Shaping a nanobody against a plant inositol-phosphate phosphatase

The target is an inositol-phosphate phosphatase from flowering plants, possibly a single domain of the enzyme.

Target sequence: MDEVRIFMLRLFTGIHGKGAFLNGNPIKVSSQTVLMKSLLATEVCVETVVANYCNVVLLSEQAGTKRDKSTMDATTNRINSLLFKVRSLRMSGSCALNLCGIACGRLDLFYETGFGGPWDVAGGAVIVKEAGGVLFDPSGKEFDITAQRVAASNPLLKDAFIEALLQSE

The binder is a nanobody of 119 residues, numbered sequentially along its chain rather than by an antibody scheme.

Starting sequence: QVQLVESGGGLVQAGGSLRLSCAASGITVSSYNMGWYRQAPGKERELVAGILAGSDETYYADSVKGRFTISRDNAKNTVYLQMNSLKPEDTAVYYCAAPKGSYSSDEYWGQGTQVTVSS

Here is the predicted structure of the unmutated complex.
């Protein structure tokens, strides 16, 4: 039975089959059910940030958002589309912090594409799951930790979020 | 208001040691999780070491494990970072930090102290 610990001034833990905790206190995902009232987190991983953030930068060189017009337009168009459907946007600068935000109910929705590798999400994924959250591919497919794409929410928002993500492609 | 003031930085040769201090006012260091972060030019700020309120359990980045030690002196309301076996890649501005609340993502930050490790 595995325990995951993430310390970012606050201690998040997840114990397989036993729940998720913040500084030793039980936590769970939000009970939000309405997409228009939801807080959305995402990150824009440009080449410089990805290069400095991930130990596997060489292997994930093409995973981050490239600084070219078509890639940047696609990224910003997706965010613009989603802003018509959610309450507001948050960017913390960390995939792990955003996943922990989902797990403790501070955030309702999260997605990210182009993160460096499985290590960027592995701990946070356990904590979200143990907090009663769900993880999936932004396309609605099964979550694949190696695909460098992730979405997370509470179970009540999942289907609406997937629909919004597909419409924003 | 809450103030965190770092000191003890400076220039040191590789293999040397420094002890950083973070003097706090407006909070009691024994009641807060405390952390040291560093930021090298062109890089993201990264957590170096942390210490939990109450239990004093400690956490370290892999790159500093076995070389750095975080501690606190409750009587002086001060947190320390003992840095041994310093390497040029440890060169950075070092910041002391504390969370404003358990569920918040906001932190108190010091102004930082420069550590430069020459080869």
């Amino acid at each position: 039975m595995d325990e995951v610990r993430i310390f970012m001034l606050r201690l998040f833990t997840g114990i397989h089959g036993k729940g998720a905790f913040l500084n030793g206190n039980p936590i769970k995902v939000s009970s939000q059910t309405v997409l228009m009232k939801s807080l959305l987190a995402t990150e824009v991983c440009v080449e410089t940030v990805v290069a400095n953030y991930c130990n596997v930068v060489l292997l994930s060189e093409q995973a981050g958002t490239k600084r070219d017009k078509s890639t940047m337009d696609a990224t910003t168009n997706r965010i613009n589309s989603l802003l018509f459907k959610v309450r507001s946007l948050r960017m913390s600068g960390s995939c792990a912090l955003n996943l922990c935000g989902i797990a403790c109910g501070r955030l309702d929705l999260f997605y990210e594409t182009g993160f460096g590798g499985p290590w960027d999400v592995a701990g946070g994924a356990v904590i979200v799951k143990e907090a009663g959250g769900v993880l999936f591919d932004p396309s609605g497919k099964e979550f694949d930790i190696t695909a460098q794409r992730v979405a997370a929410s509470n179970p009540l928002l999942k289907d609406a979020f997937i629909e919004a993500l597909l419409q924003s492609e | 208001q809450v103030q965190l003031v770092e000191s003890g930085g400076g220039l040191v040769q590789a293999g040397g040691s420094l002890r950083l201090s973070c003097a706090a006012s407006g909070i009691t260091v024994s009641s807060y999780n405390m952390g040291w972060y560093r930021q090298a030019p062109g890089k993201e700020r990264e957590l170096v070491a942390g210490i939990l309120a109450g239990s004093d359990e400690t956490y370290y980045a892999d790159s500093v494990k076995g070389r750095f030690t975080i501690s606190r002196d409750n009587a002086k309301n001060t947190v320390y970072l003992q840095m041994n076996s310093l390497k040029p890649e440890d060169t950075a501005v070092y910041y002391c930090a504390a969370p404003k609340g358990s569920y918040s993502s906001d932190e108190y930050w010091g102004q930082g102290t420069q550590v430069t490790v020459s080869s």

The site on the target takes in strand residues R5, F7, L11, L22 and N25, loop residues M8, L9, R10, N23 and R106, and helix residues Y53, L97 and C104. Nothing here has been made or assayed, and all structures and binding effects are computed. Each variant is compared with the baseline, the best design so far, which at first is the starting sequence. Changes always refer to the binder.

What does A97Y+S102Q do in CDR3?

Prediction: The pair is predicted to be severely damaging. In the baseline, A97 rests against target L9, while S102 touches target L22 and hydrogen-bonds to target R10 through its backbone. The variant cannot be placed reliably on the target. Both new side chains are larger, so crowding is plausible, but neither can be singled out.

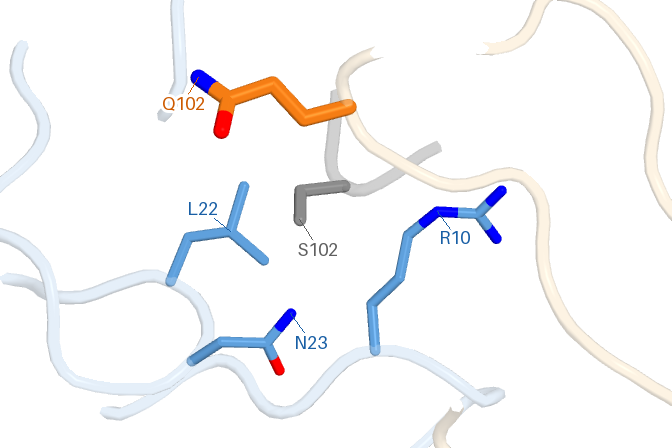
S102Q overlaid on the baseline pose near target R10, L22 and N23, with the old side chain gray, the new one orange and the target's residues blue. Here and below, any dashes link polar atoms that lie close in one sampled model; only those that persist from model to model count as bonds in the text.

How does Y59S fare in CDR2?

Prediction: This single change is expected to be highly damaging. Y59 lies against target F7 and L11 and hydrogen-bonds to target R5, whereas the serine variant has no dependable binding geometry. Serine retains a hydroxyl but has neither the reach nor the broad face of the ring, which suggests that covering this hydrophobic patch matters.

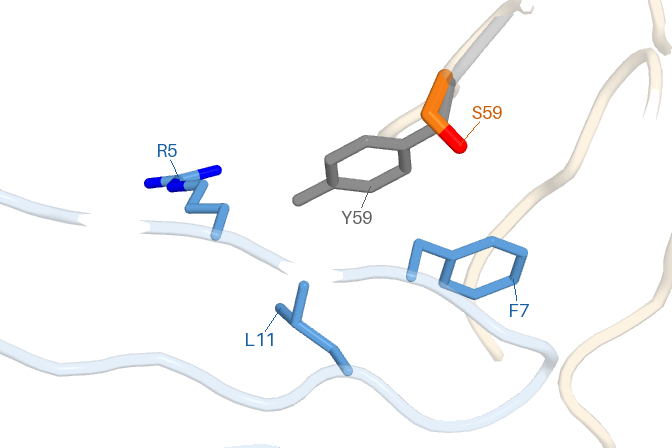
Y59S overlaid on the baseline pose, with target R5, F7 and L11.

What follows from A98G+Y103G+S105T, all in CDR3?

Prediction: Together they are predicted to be very damaging. Y103 nestles against target L22, I27 and C104, while A98 only grazes target L9 and S105 brushes target R10 and R106. The variant's position is uncertain. Two new glycines remove side-chain surface and may leave the loop too flexible.

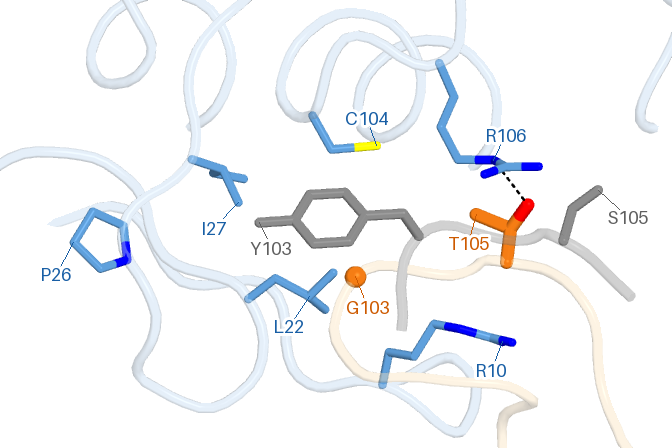
Y103G+S105T, with target R10, L22, P26, I27, C104 and R106.

What about Y103I+S105T?

Prediction: This pair is predicted to be advantageous and becomes the baseline. Position 103 gives up the tyrosine's packing with target L22, I27 and C104, and its backbone now hydrogen-bonds to target R106. T105 sits against that same arginine, which serine hardly reached. Both new residues are beta-branched and may steady the loop there, though their contributions cannot be separated. S105T also appears in the previous variant, so the glycines are the likelier source of that loss.

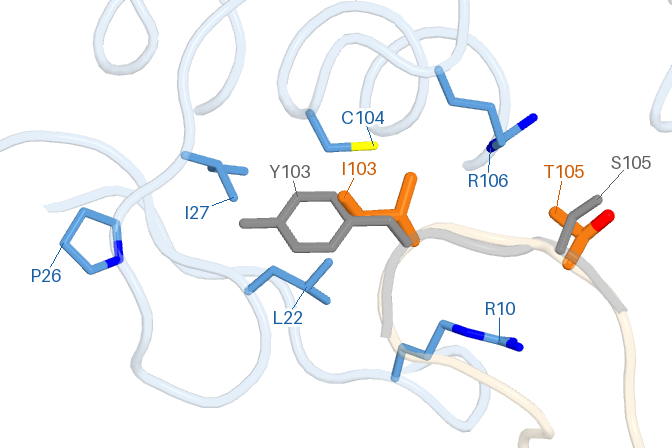
Y103I+S105T, with target R10, L22, P26, I27, C104 and R106.

How does the binder respond to Y59E+A97S+S102V?

Prediction: The modelled effect is strongly damaging. Beforehand, Y59 engages target R5, F7 and L11, A97 skims target L9, and S102 meets target R10 and L22. Afterwards no arrangement can be trusted. Glutamate might seem a partner for R5, but it replaces a ring with a charge beside two hydrophobic residues. That explanation fits Y59S, although the other changes may contribute.

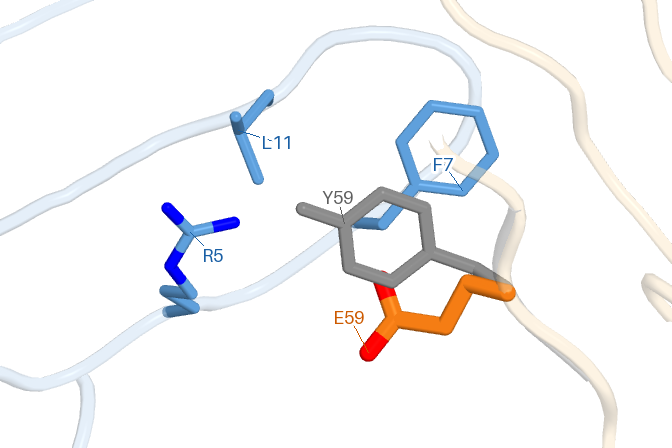
Y59E overlaid on the baseline pose, with target R5, F7 and L11.

What is the effect of P99S in CDR3?

Prediction: On its own, it is predicted to be severely damaging. P99 presses against target L9 and R10, and with serine the complex is poorly defined. Proline offers a nonpolar ring and restricts the backbone, so it probably both fills this spot and shapes the following stretch, which makes backbone hydrogen bonds to R10.

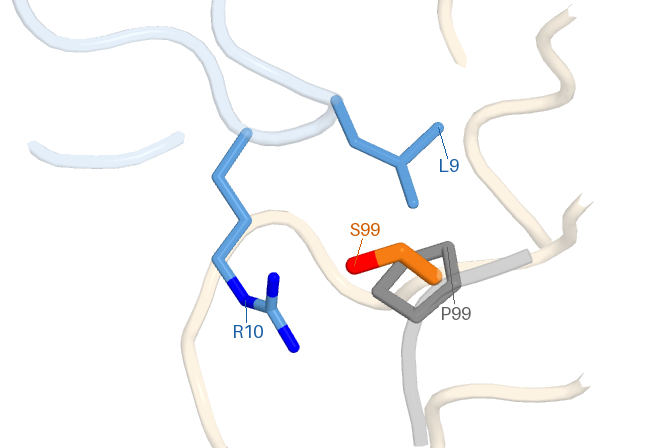
P99S overlaid on the baseline pose, with target L9 and R10.

Where does T105S+E107L in CDR3 lead?

Prediction: A heavily damaging effect is expected. T105 leans on target R106, and E107 touches target L9 while forming a salt bridge with target R10. The variant finds no convincing fit. Leucine could suit L9 but offers no polar partner for R10, and serine removes the methyl group at 105. Either loss may matter.

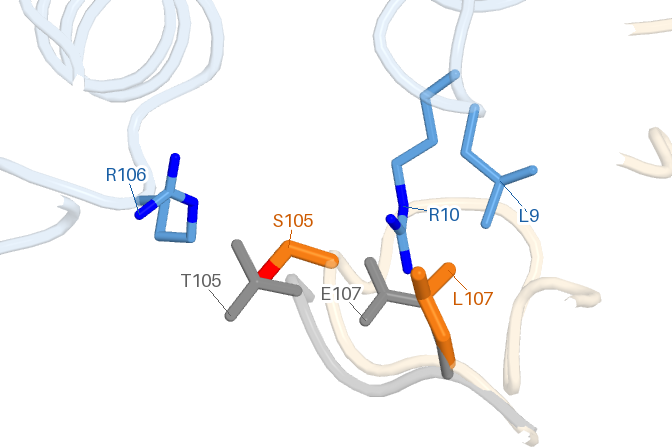
T105S+E107L overlaid on the baseline pose, with target L9, R10 and R106.

What happens with S102D?

Prediction: The change is predicted to be advantageous and is carried forward. D102 keeps serine's backbone hydrogen bond to target R10 and its contact with target L22, and adds a hydrogen bond to target N23. Next door, binder I103 now also rests against target R106. A short carboxylate appears well matched to the asparagine's amide, and its charge may suit a site rich in arginine.

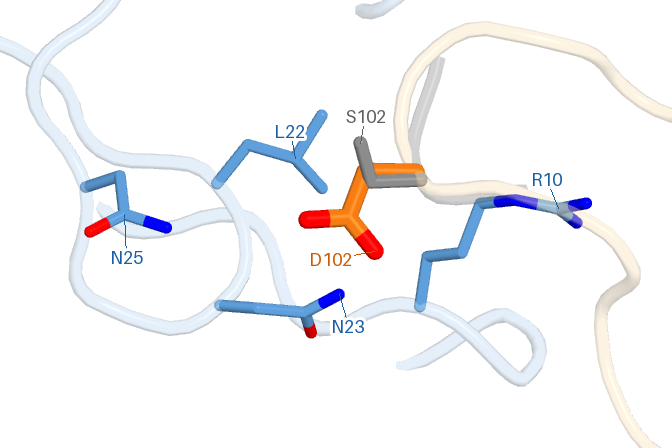
S102D, with target R10, L22, N23 and N25.

What comes of N33E+L52F+A97K, spread over all three CDRs?

Prediction: This combination is computed to be very damaging. N33 hydrogen-bonds to target N23 and the backbone of target L9, L52 contacts target F7 and L11, and A97 lies at the edge of L9. The variant's placement is unreliable. Glutamate cannot donate a hydrogen bond as asparagine does, lysine brings charge near a leucine, and phenylalanine needs more room, so several causes are possible.

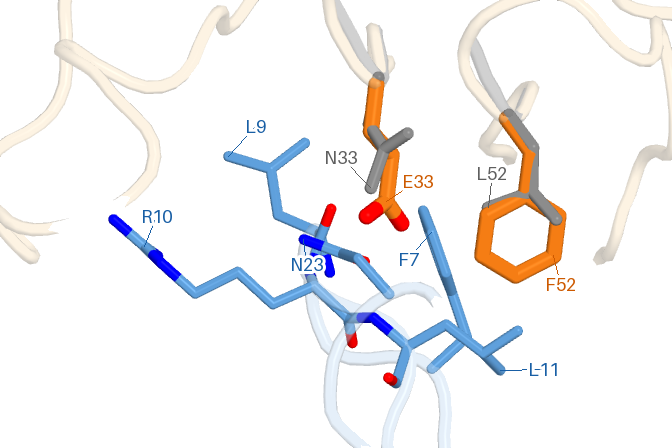
N33E+L52F overlaid on the baseline pose, with target F7, L9, R10, L11 and N23.

How does I51L+Y59F+E107N compare?

Prediction: These changes are expected to be advantageous, and all three enter the baseline. In CDR2, position 51 has only marginal contact with target F7, before and after. F59 loses the hydrogen bond to target R5 but lies against R5, F7 and L11. N107 still touches target L9 and replaces the salt bridge to target R10 with a hydrogen bond. The contacts do not clearly explain the gain, but they suggest that the hydroxyl at 59 and the charge at 107 are dispensable.

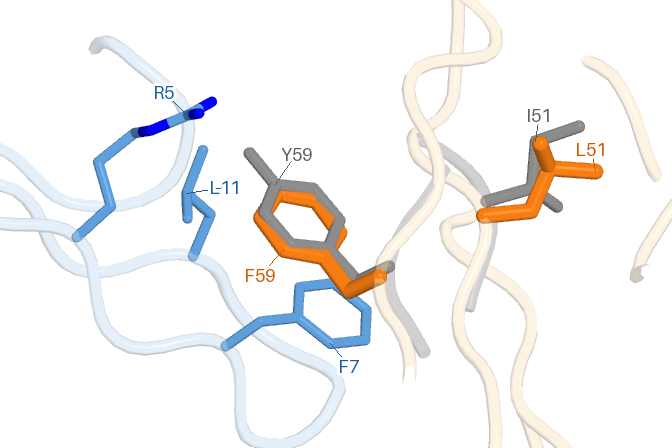
Y59F+I51L, with target R5, F7 and L11.

What does I103G do?

Prediction: It is predicted to be damaging. I103 contacts target R106 and hydrogen-bonds to it through the backbone, whereas G103 only brushes target L22 and R106. Binder D102 also loses its backbone bond to target R10, and binder T105 loses a contact with target L97. These wider losses suggest that a side chain at 103 helps hold the loop in shape.

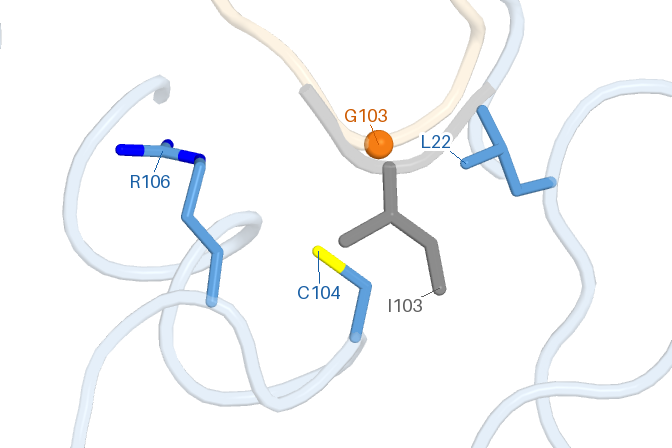
I103G, with target L22, C104 and R106.

What about M34L+G35Y+L52W, in CDR1 and CDR2?

Prediction: The expected result is severely damaging. M34 is just within reach of target F7 and L9, G35 grazes L9, and L52 sits against target L11. No credible complex emerges for the variant. The two large rings may not fit where glycine and leucine do, although neither is tried alone.

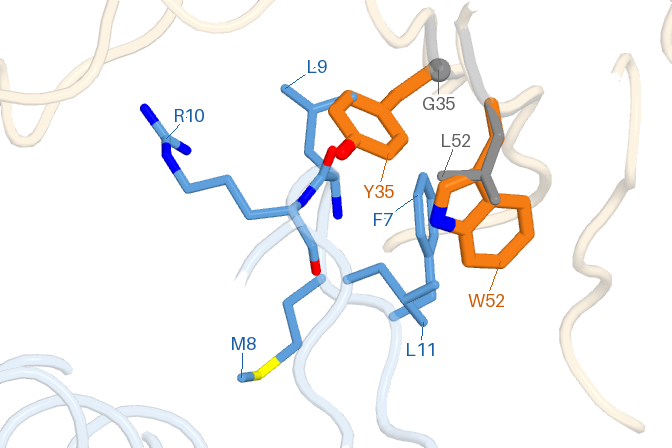
L52W+G35Y overlaid on the baseline pose, with target F7, M8, L9, R10 and L11.

How does N33R fare in CDR1?

Prediction: This lone change is predicted to be highly damaging. N33 lies against target F7 and hydrogen-bonds to both target N23 and the backbone of target L9. With arginine, the binder's position becomes uncertain. The earlier variant with glutamate here also suffers, so the site probably calls for a short, neutral amide rather than a longer side chain of either charge.

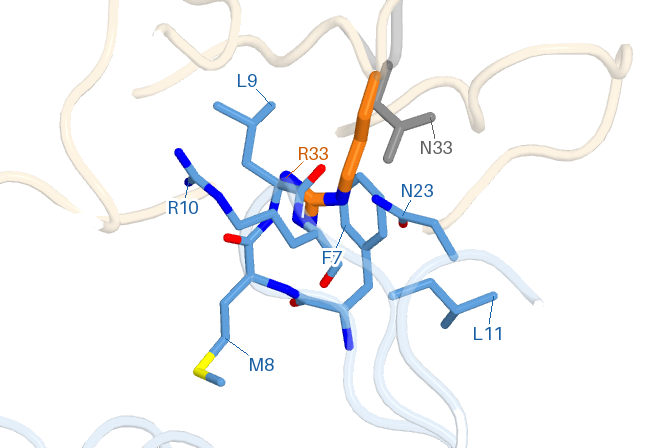
N33R overlaid on the baseline pose, with target F7, M8, L9, R10, L11 and N23.

What is the result of D102Y?

Prediction: The modelled effect is damaging. Y102 retains the backbone hydrogen bond to target R10 and the contact with target L22, but loses the bond to target N23. This mirrors S102D and supports the inference that the N23 bond is worth more here than added bulk.

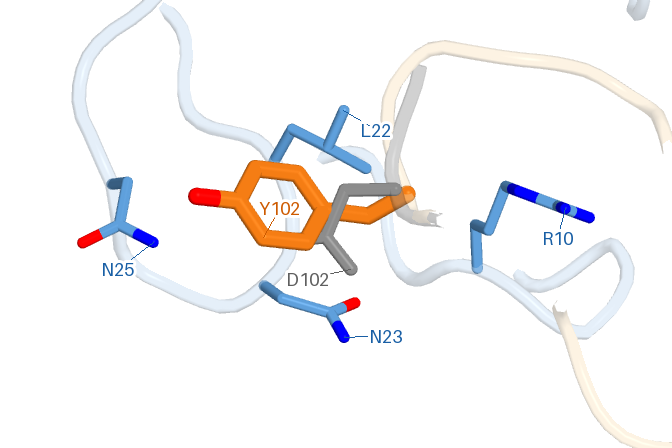
D102Y, with target R10, L22, N23 and N25.

What does G35L+G101S do, in CDR1 and CDR3?

Prediction: The pair is predicted to be strongly damaging. G35 scarcely meets target L9, and G101 makes a backbone hydrogen bond to target R10. The variant cannot be positioned with confidence. Position 35 may lack room for a large side chain, as G35Y also suggests, or the loop may need a backbone shape at 101 that favors glycine.

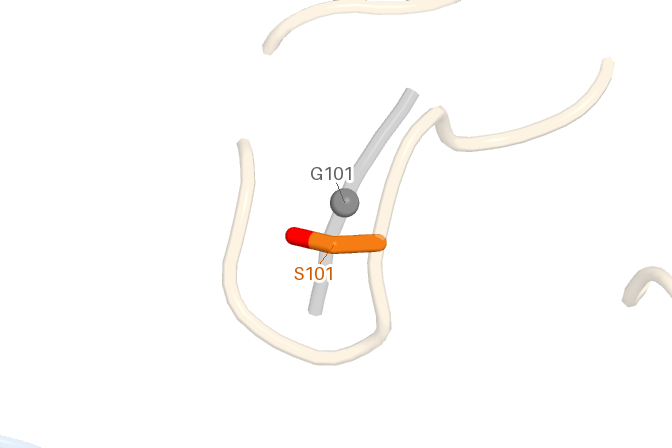
G101S overlaid on the baseline pose, with no target residue close enough to be drawn.

The best design overall carries I51L+Y59F+S102D+Y103I+S105T+E107N. Its interface is modelled with confidence, and it is predicted to be far better than the start.

Final sequence: QVQLVESGGGLVQAGGSLRLSCAASGITVSSYNMGWYRQAPGKERELVAGLLAGSDETFYADSVKGRFTISRDNAKNTVYLQMNSLKPEDTAVYYCAAPKGDISTDNYWGQGTQVTVSS

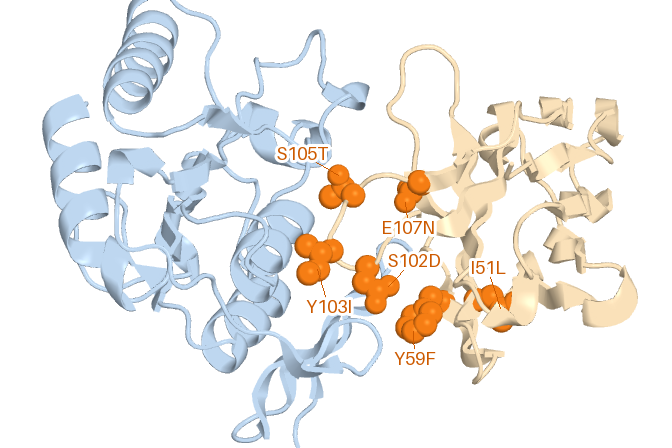
The whole final complex, with the target pale blue, the binder pale orange and side chains that differ from the start as orange spheres.

What does this target want from a binder?

The predictions favor a CDR3 that holds target R10 through backbone hydrogen bonds from G101, D102, S104 and D106, with a proline at 99 against target L9 and R10. They favor short polar side chains reaching target N23, namely asparagine at binder position 33 and aspartate at 102. Beside target R106, they favor the branched pair I103 and T105. Binder position 107 appears to suit a polar partner for R10, which need not be charged.

Over target F7 and L11, the predictions favor an aromatic ring at binder position 59, flanked by binder L47 and L52. Binder E57 forms a salt bridge with target R5 and framework E44 touches target Y53, but neither they nor L47 are varied.

The clearest changes to avoid are serine at binder positions 59 or 99, arginine at 33, glycine at 103 and tyrosine at 102. Larger side chains at 35, 52, 97 and 101 also look unfavorable, though that evidence comes only from combined changes.